Client: How does a nanobody grip a surface that mixes greasy and aromatic side chains with charged groups and exposed loop backbone? The target is a cytochrome c domain-containing protein from Pseudoxanthomonas winnipegensis.

Target sequence: MVSDRAGVRASAMAPPPSGGGVGAQTPSSSSRSARHRMPGVLAFLLLASPAVGASGQAADTVPFTAQQSAQGARVYAQHCAACHGQQLEGFSGPVLAGPAFYGRDMGVPLHATFQYMARDMPVGRPGSLRREDYAALMALILEKNGYPAGDVTLDYDTALHADAPLYFHRP

Starting nanobody: DVQLQASGGGSVQAGGSLRLSCVASQNLSSIIMRGWYRQVPGSQRERVALIMGTITDYAGSVEGRFTISRDNAKNSIYLQMNNLKPEDSAVYYCRAVYNGLYWGQGTQVTVSS

The predicted pose of the binder on its target:
């Protein structure tokens, strides 16, 4: 059974240019230019510009805990590492984390990968692990791909239906 | 270096069908065929269909009309496109994973009213 390997080296898709039009009003009143001397309008617009790097991050959040990821690491070592590498780097099976894993542009929903893992993995004994172990394995994959851990456990049924994209977060 | 070749595009009237094929230039077991994407000029590439083991996933705009399949012996994936609409006109690309993520050469699909 083989999981996908994602890398970023081949994709060169550029987003459309941002519409950055800025409207400025010019009061036509005489030399009273006090309204015209409002550099704060430009400062407000400049302060709004730094939000470019924040796009899409809230939609990508997936609940899981660091304890859950640690459980996933133990399960992974016992059942997955022989094929997928000790560091999720791939070996006879594909990469599960890092720059060669999914890119965001691939649009892979988490539930698709989770359903595949839960149904078809481990190879030779598909579907044989406990439900909480599959959820813990997904938590490990999330953590190793740069998703932040939190205080809410990722449960099996949530993972089966999660639409959040699954991809490597570049540091 | 791995090359992917998508083929089977062409012109068809609305309501028609096409079948796309994608093969890798090397038949290595480590090359994992993953899915189909499409791009209209001026837009980002969008996911059309994914295949992972026995799991398939489709964009909502094509669900029920398109079917992805895989032939592991030929290391190939296919996209059967039925009931085509003008908005399906695009360059279609296949994608695989091998030591990174690779795009195939695109094949043009044009659906006329």
């Amino acid at each position: 059974m083989v999981s996908d390997r994602a890398g970023v080296r081949a994709s060169a898709m550029a987003p459309p240019p941002s519409g950055g039009g800025v409207g400025a009003q010019t009061p036509s009143s005489s030399s009273r230019s006090a309204r015209h001397r409002m550099p704060g309008v430009l400062a407000f617009l400049l302060l709004a510009s730094p939000a470019v790097g924040a796009s899409g991050q809230a939609a990508d959040t997936v609940p899981f805990t660091a304890q859950q990821s640690a459980q996933g690491a133990r399960v992974y070592a016992q059942h997955c590492a022989a094929c997928h590498g000790q560091q999720l780097e791939g070996f006879s099976g594909p990469v599960l984390a890092g720059p060669a894993f999914y890119g965001r542009d691939m649009g892979v929903p988490l539930h698709a990968t989770f359903q595949y893992m839960a149904r078809d993995m481990p190879v030779g004994r598909p579907g044989s692990l406990r439900r909480e172990d599959y959820a813990a394995l997904m938590a490990l994959i999330l953590e190793k791909n740069g998703y932040p851990a939190g205080d809410v456990t990722l449960d099996y049924d949530t993972a089966l239906h999660a639409d959040a994209p699954l991809y490597f977060h570049r540091p | 270096d791995v090359q992917l070749q998508a083929s089977g595009g062409g012109s068809v009237q609305a309501g028609g069908s096409l079948r796309l094929s994608c093969v890798a230039s090397q038949n290595l077991s480590s090359i994992i065929m993953r899915g189909w994407y499409r791009q209209v000029p001026g837009s980002q590439r969008e996911r059309v269909a994914l295949i992972m083991g026995t799991i398939t996933d489709y964009a909502g705009s094509v669900e029920g009309r398109f079917t992805i399949s895989r032939d592991n012996a030929k290391n190939s994936i296919y996209l059967q496109m039925n009931n085509l609409k003008p908005e399906d006109s695009a360059v279609y690309y296949c994608r695989a994973v091998y030591n990174g993520l690779y795009w195939g050469q695109g094949t043009q699909v044009t659906v006329s009213s």

Consultant: In general, it has to cover nonpolar surface while finding partners for the polar groups it buries. All the structures and outcomes here come from computational prediction, judged at the interface, rather than from measurement. Numbering runs sequentially along each chain, without an antibody scheme.

Client: What does Y102W do in the binder's CDR3?

Consultant: It is predicted to be tolerated, without gain, so the start remains the running best. Neither aromatic ring gives a reliable docking arrangement from which to read contacts.

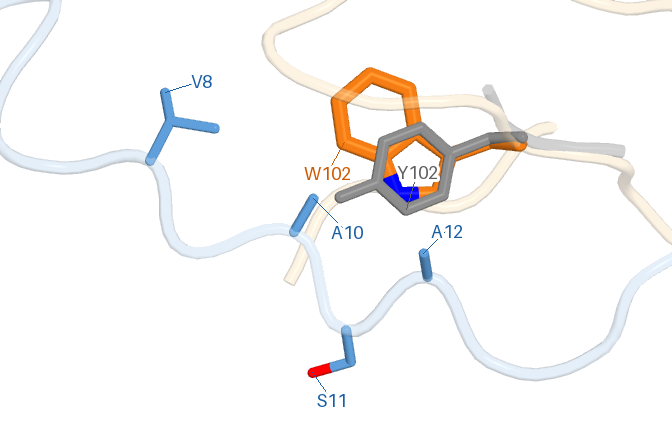
Y102W, with the old side chain gray, the new one orange, and target Val8, Ala10, Ser11 and Ala12 blue. Only one of the repeated predictions is pictured each time, with dashes for its possible hydrogen bonds; the description keeps to bonds found in a majority of the models.

Client: And T54V with D57P, in CDR2?

Consultant: That variant comes out behind in the prediction and is dropped. It gives up a hydroxyl and a charge, but the binder's placement remains too uncertain to explain the loss.

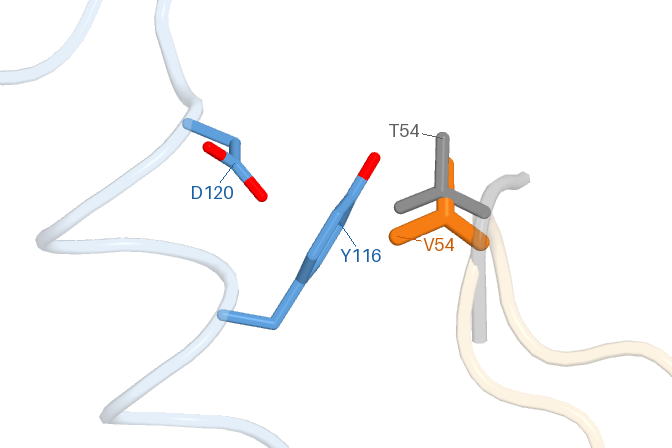
T54V, shown with target Tyr116 and Asp120.

Client: What about L50Y in CDR2 with N99P in CDR3?

Consultant: Predicted binding is weaker than for the start, which stays. Tyrosine adds bulk and proline restricts the backbone, but without a dependable complex neither can be blamed.

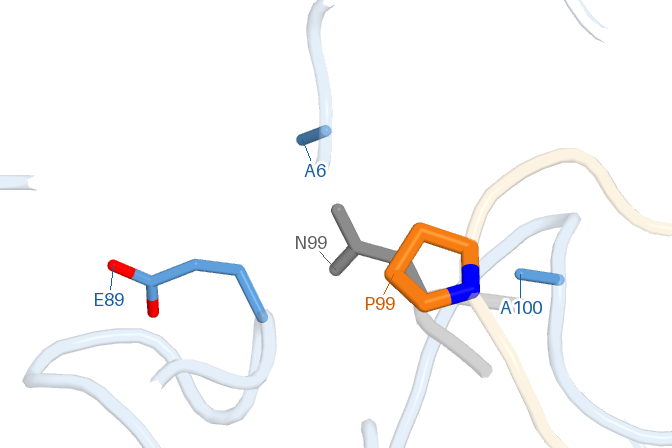
N99P, shown with target Ala6, Glu89 and Ala100.

Client: What happens with T54S?

Consultant: It is predicted to be advantageous and becomes the running best. The binder now has a credible placement, with Ser54 hydrogen bonding to target Asp120 through both backbone and side chain. Serine keeps threonine's hydroxyl without its methyl group, which may ease the approach to the carboxylate.

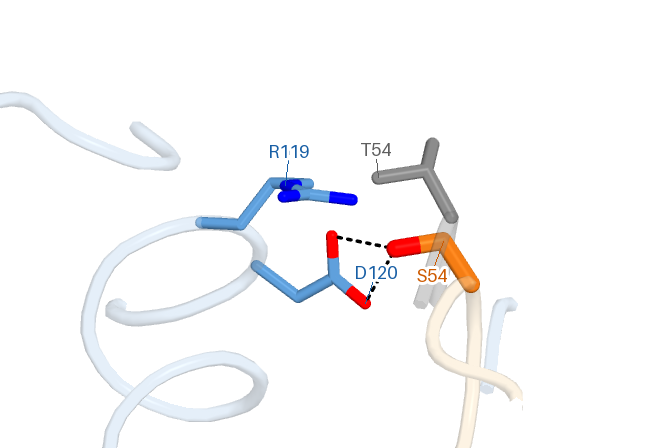
T54S, shown with target Arg119 and Asp120.

Client: And S54H at that same position?

Consultant: It is inferior by the score, so serine stays. The bonds to target Asp120 disappear along with any reliable docking. Histidine can donate hydrogen bonds, but its ring is probably too large here.

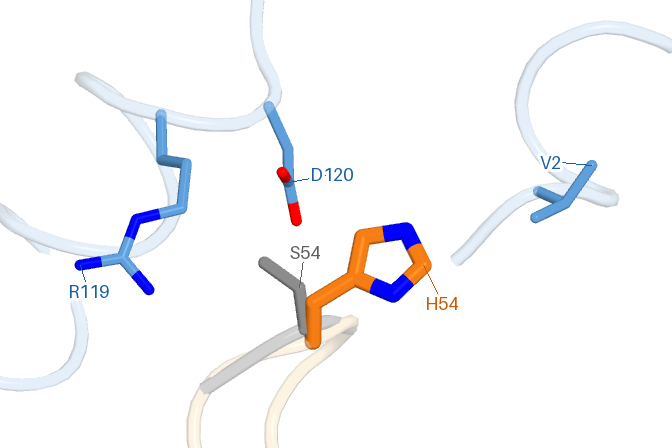
S54H, shown with target Val2, Arg119 and Asp120.

Client: How about S54V together with V97A in CDR3?

Consultant: Predicted binding is far weaker, and both are discarded. Valine has no hydroxyl for target Asp120, and alanine shortens binder Val97, which grazes target Met106. The placement becomes uncertain, and either mutation could contribute.

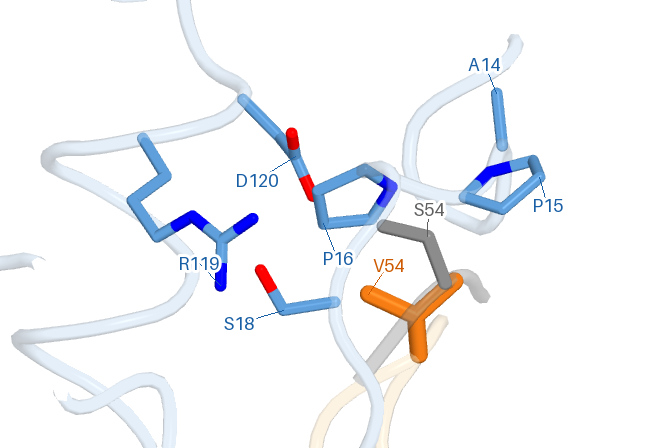
S54V, shown with target residues including Pro15, Arg119 and Asp120.

Client: What does I32N do in CDR1?

Consultant: It comes out ahead in the prediction and is kept. Binder Ile32 has no consistent partner, whereas Asn32 rests against target Pro94 and hydrogen bonds to target Tyr102, suggesting that an amide suits this spot. The binder also moves: its Met52 reaches target Thr113, and its Ser54 gains a bond to target Arg119 while losing the backbone bond to Asp120.

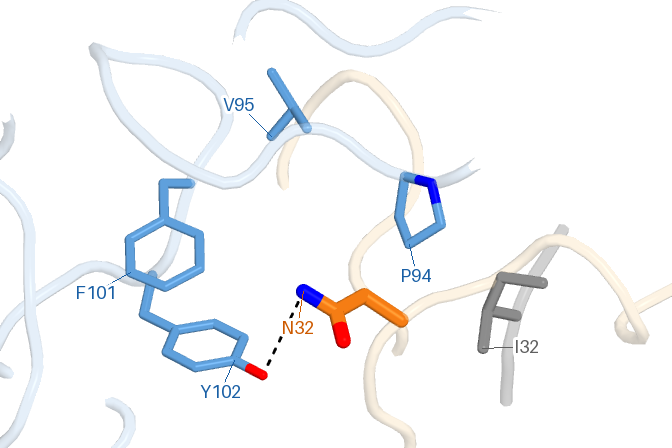
I32N, shown with target Pro94, Val95, Phe101 and Tyr102.

Client: And R95K with G100N, in CDR3?

Consultant: Predicted binding is about the same, so neither is adopted. Binder Lys95 keeps arginine's contact with target Met106 but loses its salt bridge to target Asp105, and binder position 100 stays unengaged. Ser54 regains its backbone bond to target Asp120 as the binder shifts, perhaps compensating.

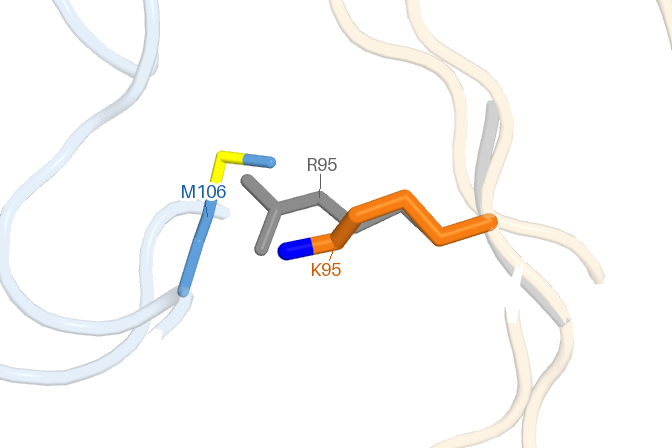
R95K, shown with target Met106.

Client: What about N99V with G100F in that loop?

Consultant: The pair is predicted to be damaging and is left out. Binder Asn99 brushes target Ala100, and Val99 adds only a glancing touch on target Val95. Binder Phe100 finds no lasting partner. The docking shifts, and the extra hydrophobic surface apparently goes unused.

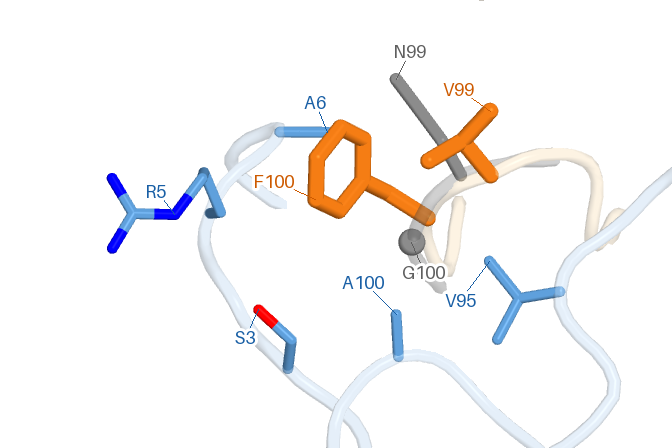
N99V and G100F, shown with target residues including Val95 and Ala100.

Client: And L50F with D57Y, in CDR2?

Consultant: This variant falls far behind in the prediction and is rejected. In the running best, Leu50 lies against target Val108 and Asp57 hydrogen bonds to target His111. With both replaced, no trustworthy complex emerges, possibly because two rings crowd this stretch.

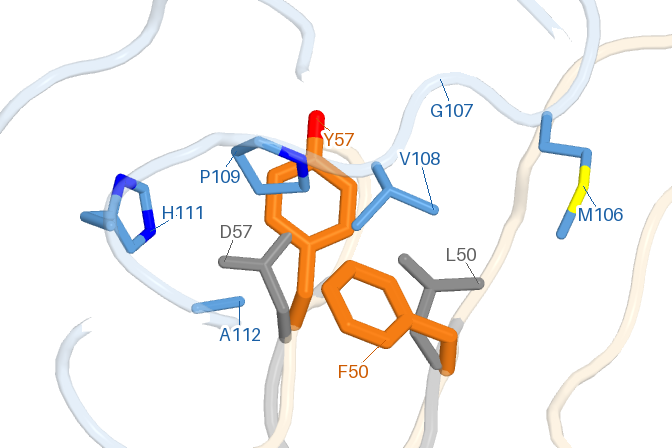
L50F and D57Y, shown with target residues including Val108, Pro109 and His111.

Client: How do I55V in CDR2 and Y98F in CDR3 fare?

Consultant: Predicted binding is stronger, and both carry forward. Binder Val55 keeps isoleucine's contacts with target Gln115 and Tyr116 and adds Ala112 and Arg119. Where binder Tyr98 only skims target Ala100, Phe98 lies along target Ser92, Gly93 and Pro94 and forms a backbone-to-backbone hydrogen bond with target Val95. Binder Ser54 also recovers its backbone bond to target Asp120. Trimming a carbon and a hydroxyl may allow a closer fit, though their shares cannot be separated.

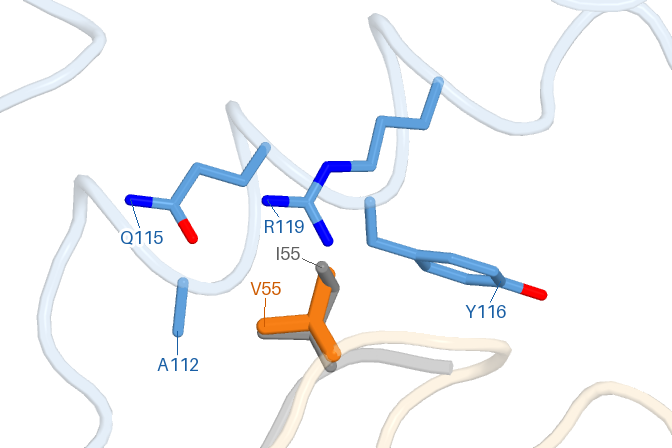
I55V, shown with target Ala112, Gln115, Tyr116 and Arg119.

Client: What about I31F in CDR1 with M52L in CDR2?

Consultant: The variant is superior by the score and becomes the running best. Yet binder Phe31 loses isoleucine's contacts with target Gly93 and Pro94, and binder Leu52 keeps target Ala112 and Tyr116 but loses Thr113. As the binder moves, its Val55 also leaves target Arg119. The contacts do not explain this gain.

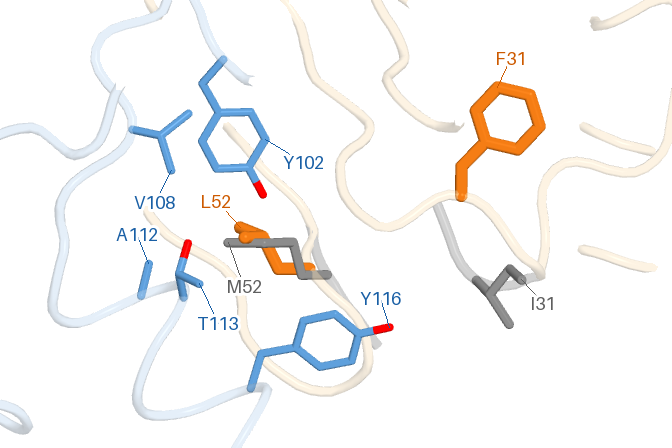
I31F and M52L, shown with target residues including Ala112, Thr113 and Tyr116.

Client: And F31P with M33Y, in CDR1?

Consultant: They come out level in the prediction, so the running best stands. Binder position 31 remains unengaged, while Tyr33 extends methionine's contact with target Tyr102 to Met106 and Val108. Binder Leu50 takes over target Ala112 from Leu52, but binder Val97 loses target Tyr102 and binder Phe98 loses target Gly93. The gains and losses plausibly cancel.

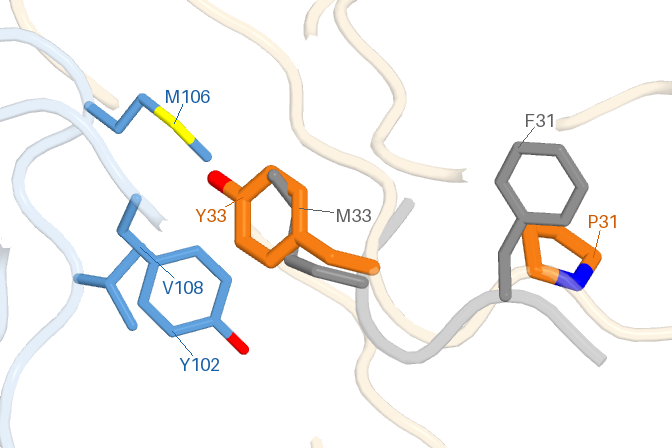
F31P and M33Y, shown with target Tyr102, Met106 and Val108.

Client: What happens with N32D and S54G?

Consultant: They are predicted to be severely damaging, and neither is kept. Binder Asn32 by now touches target Pro94 and bonds to the backbone of target Val95, whereas Asp32 bonds to target Tyr102 instead. Binder Gly54 loses both bonds to target Asp120. Among other rearrangements, binder Phe98 loses its backbone bond to target Val95. Loosening two polar anchors together probably accounts for the drop.

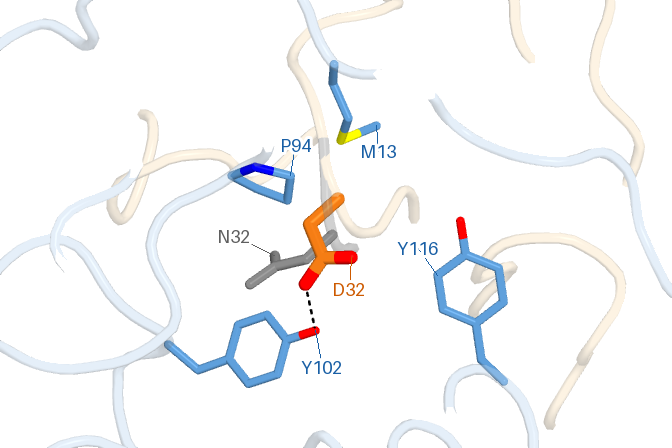
N32D, shown with target Met13, Pro94, Tyr102 and Tyr116.

Client: How about S30R with N32S, in CDR1?

Consultant: This pair comes out ahead in the prediction and is adopted. Neither new residue holds a consistent contact, so their predecessors' contacts with target Pro94 and Val95 go. The binder repositions and its Trp103 meets target Pro15, but that hardly makes the cause clear.

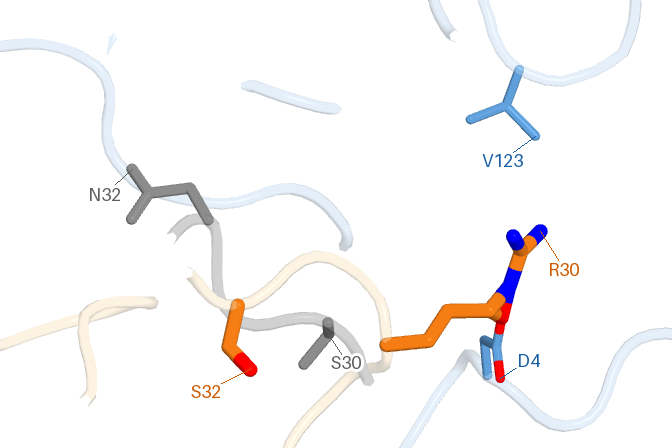
S30R and N32S, shown with target Asp4 and Val123.

Client: And S32N, together with T56L in CDR2?

Consultant: Predicted binding is stronger, and both are kept. Binder Asn32 again bonds to the backbone of target Val95 and rests on target Pro94 and Tyr102. Binder Leu56 reaches target Gly7, where threonine has no stable partner. As the binder shifts, its Arg47 and Asp57 meet target Pro109, and its Trp103 leaves target Pro15. Either mutation could supply the gain.

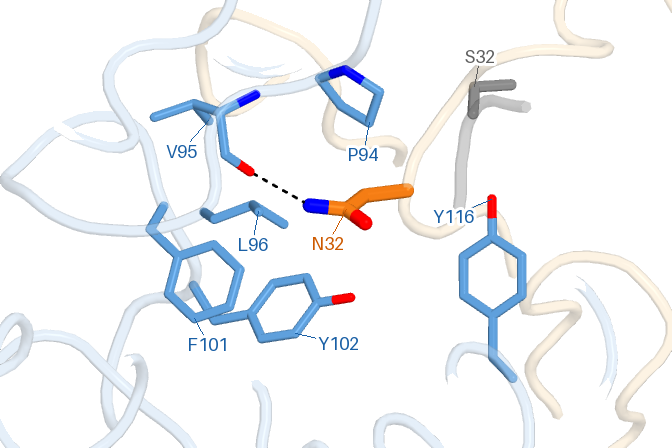
S32N, shown with target residues including Pro94, Val95 and Tyr102.

Client: Which design is best overall?

Consultant: That last variant, which is far superior to the start by the score and has a confidently predicted interface. It carries S30R, I31F, I32N, M52L, T54S, I55V, T56L and Y98F.

Final nanobody: DVQLQASGGGSVQAGGSLRLSCVASQNLSRFNMRGWYRQVPGSQRERVALILGSVLDYAGSVEGRFTISRDNAKNSIYLQMNNLKPEDSAVYYCRAVFNGLYWGQGTQVTVSS

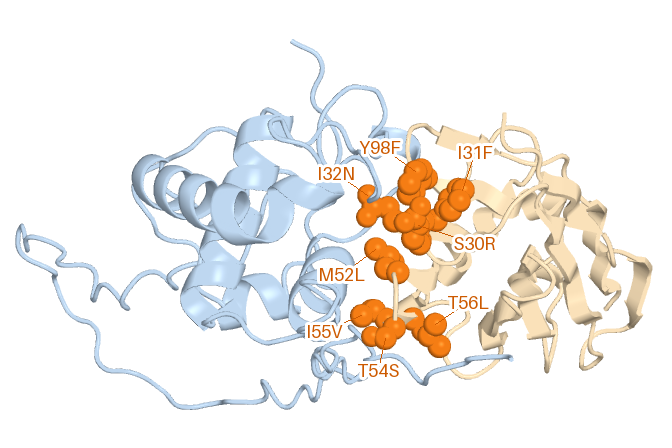
The whole final complex, with the target pale blue, the binder pale orange, and side chains that differ from the start as orange spheres.

Client: So what does this target want from a binder?

Consultant: The predictions favor a small hydroxyl side chain at binder position 54, facing target Arg119 and Asp120. Nearby, they favor moderate aliphatic residues: binder Leu50 against target Val108, and binder Leu52 and Val55 along the target helix bearing Tyr116.

At the target's Pro94 and Val95 loop, they favor packing combined with hydrogen bonds to the backbone, supplied by binder Phe98 and Asn32, although Ser32 also serves alongside Arg30. Binder Tyr37, Val97 and Leu101 surround target Met106. Binder Arg45 and Arg95 pair with target Asp105, and binder Arg70 with target Asp4, though no variant isolates these contributions.

The predictions argue against replacing binder Ser54. On the evidence of paired mutations only, they also discourage aromatic rings at binder positions 50 and 57, proline at 57 or 99, and added hydrophobic bulk at 99 and 100.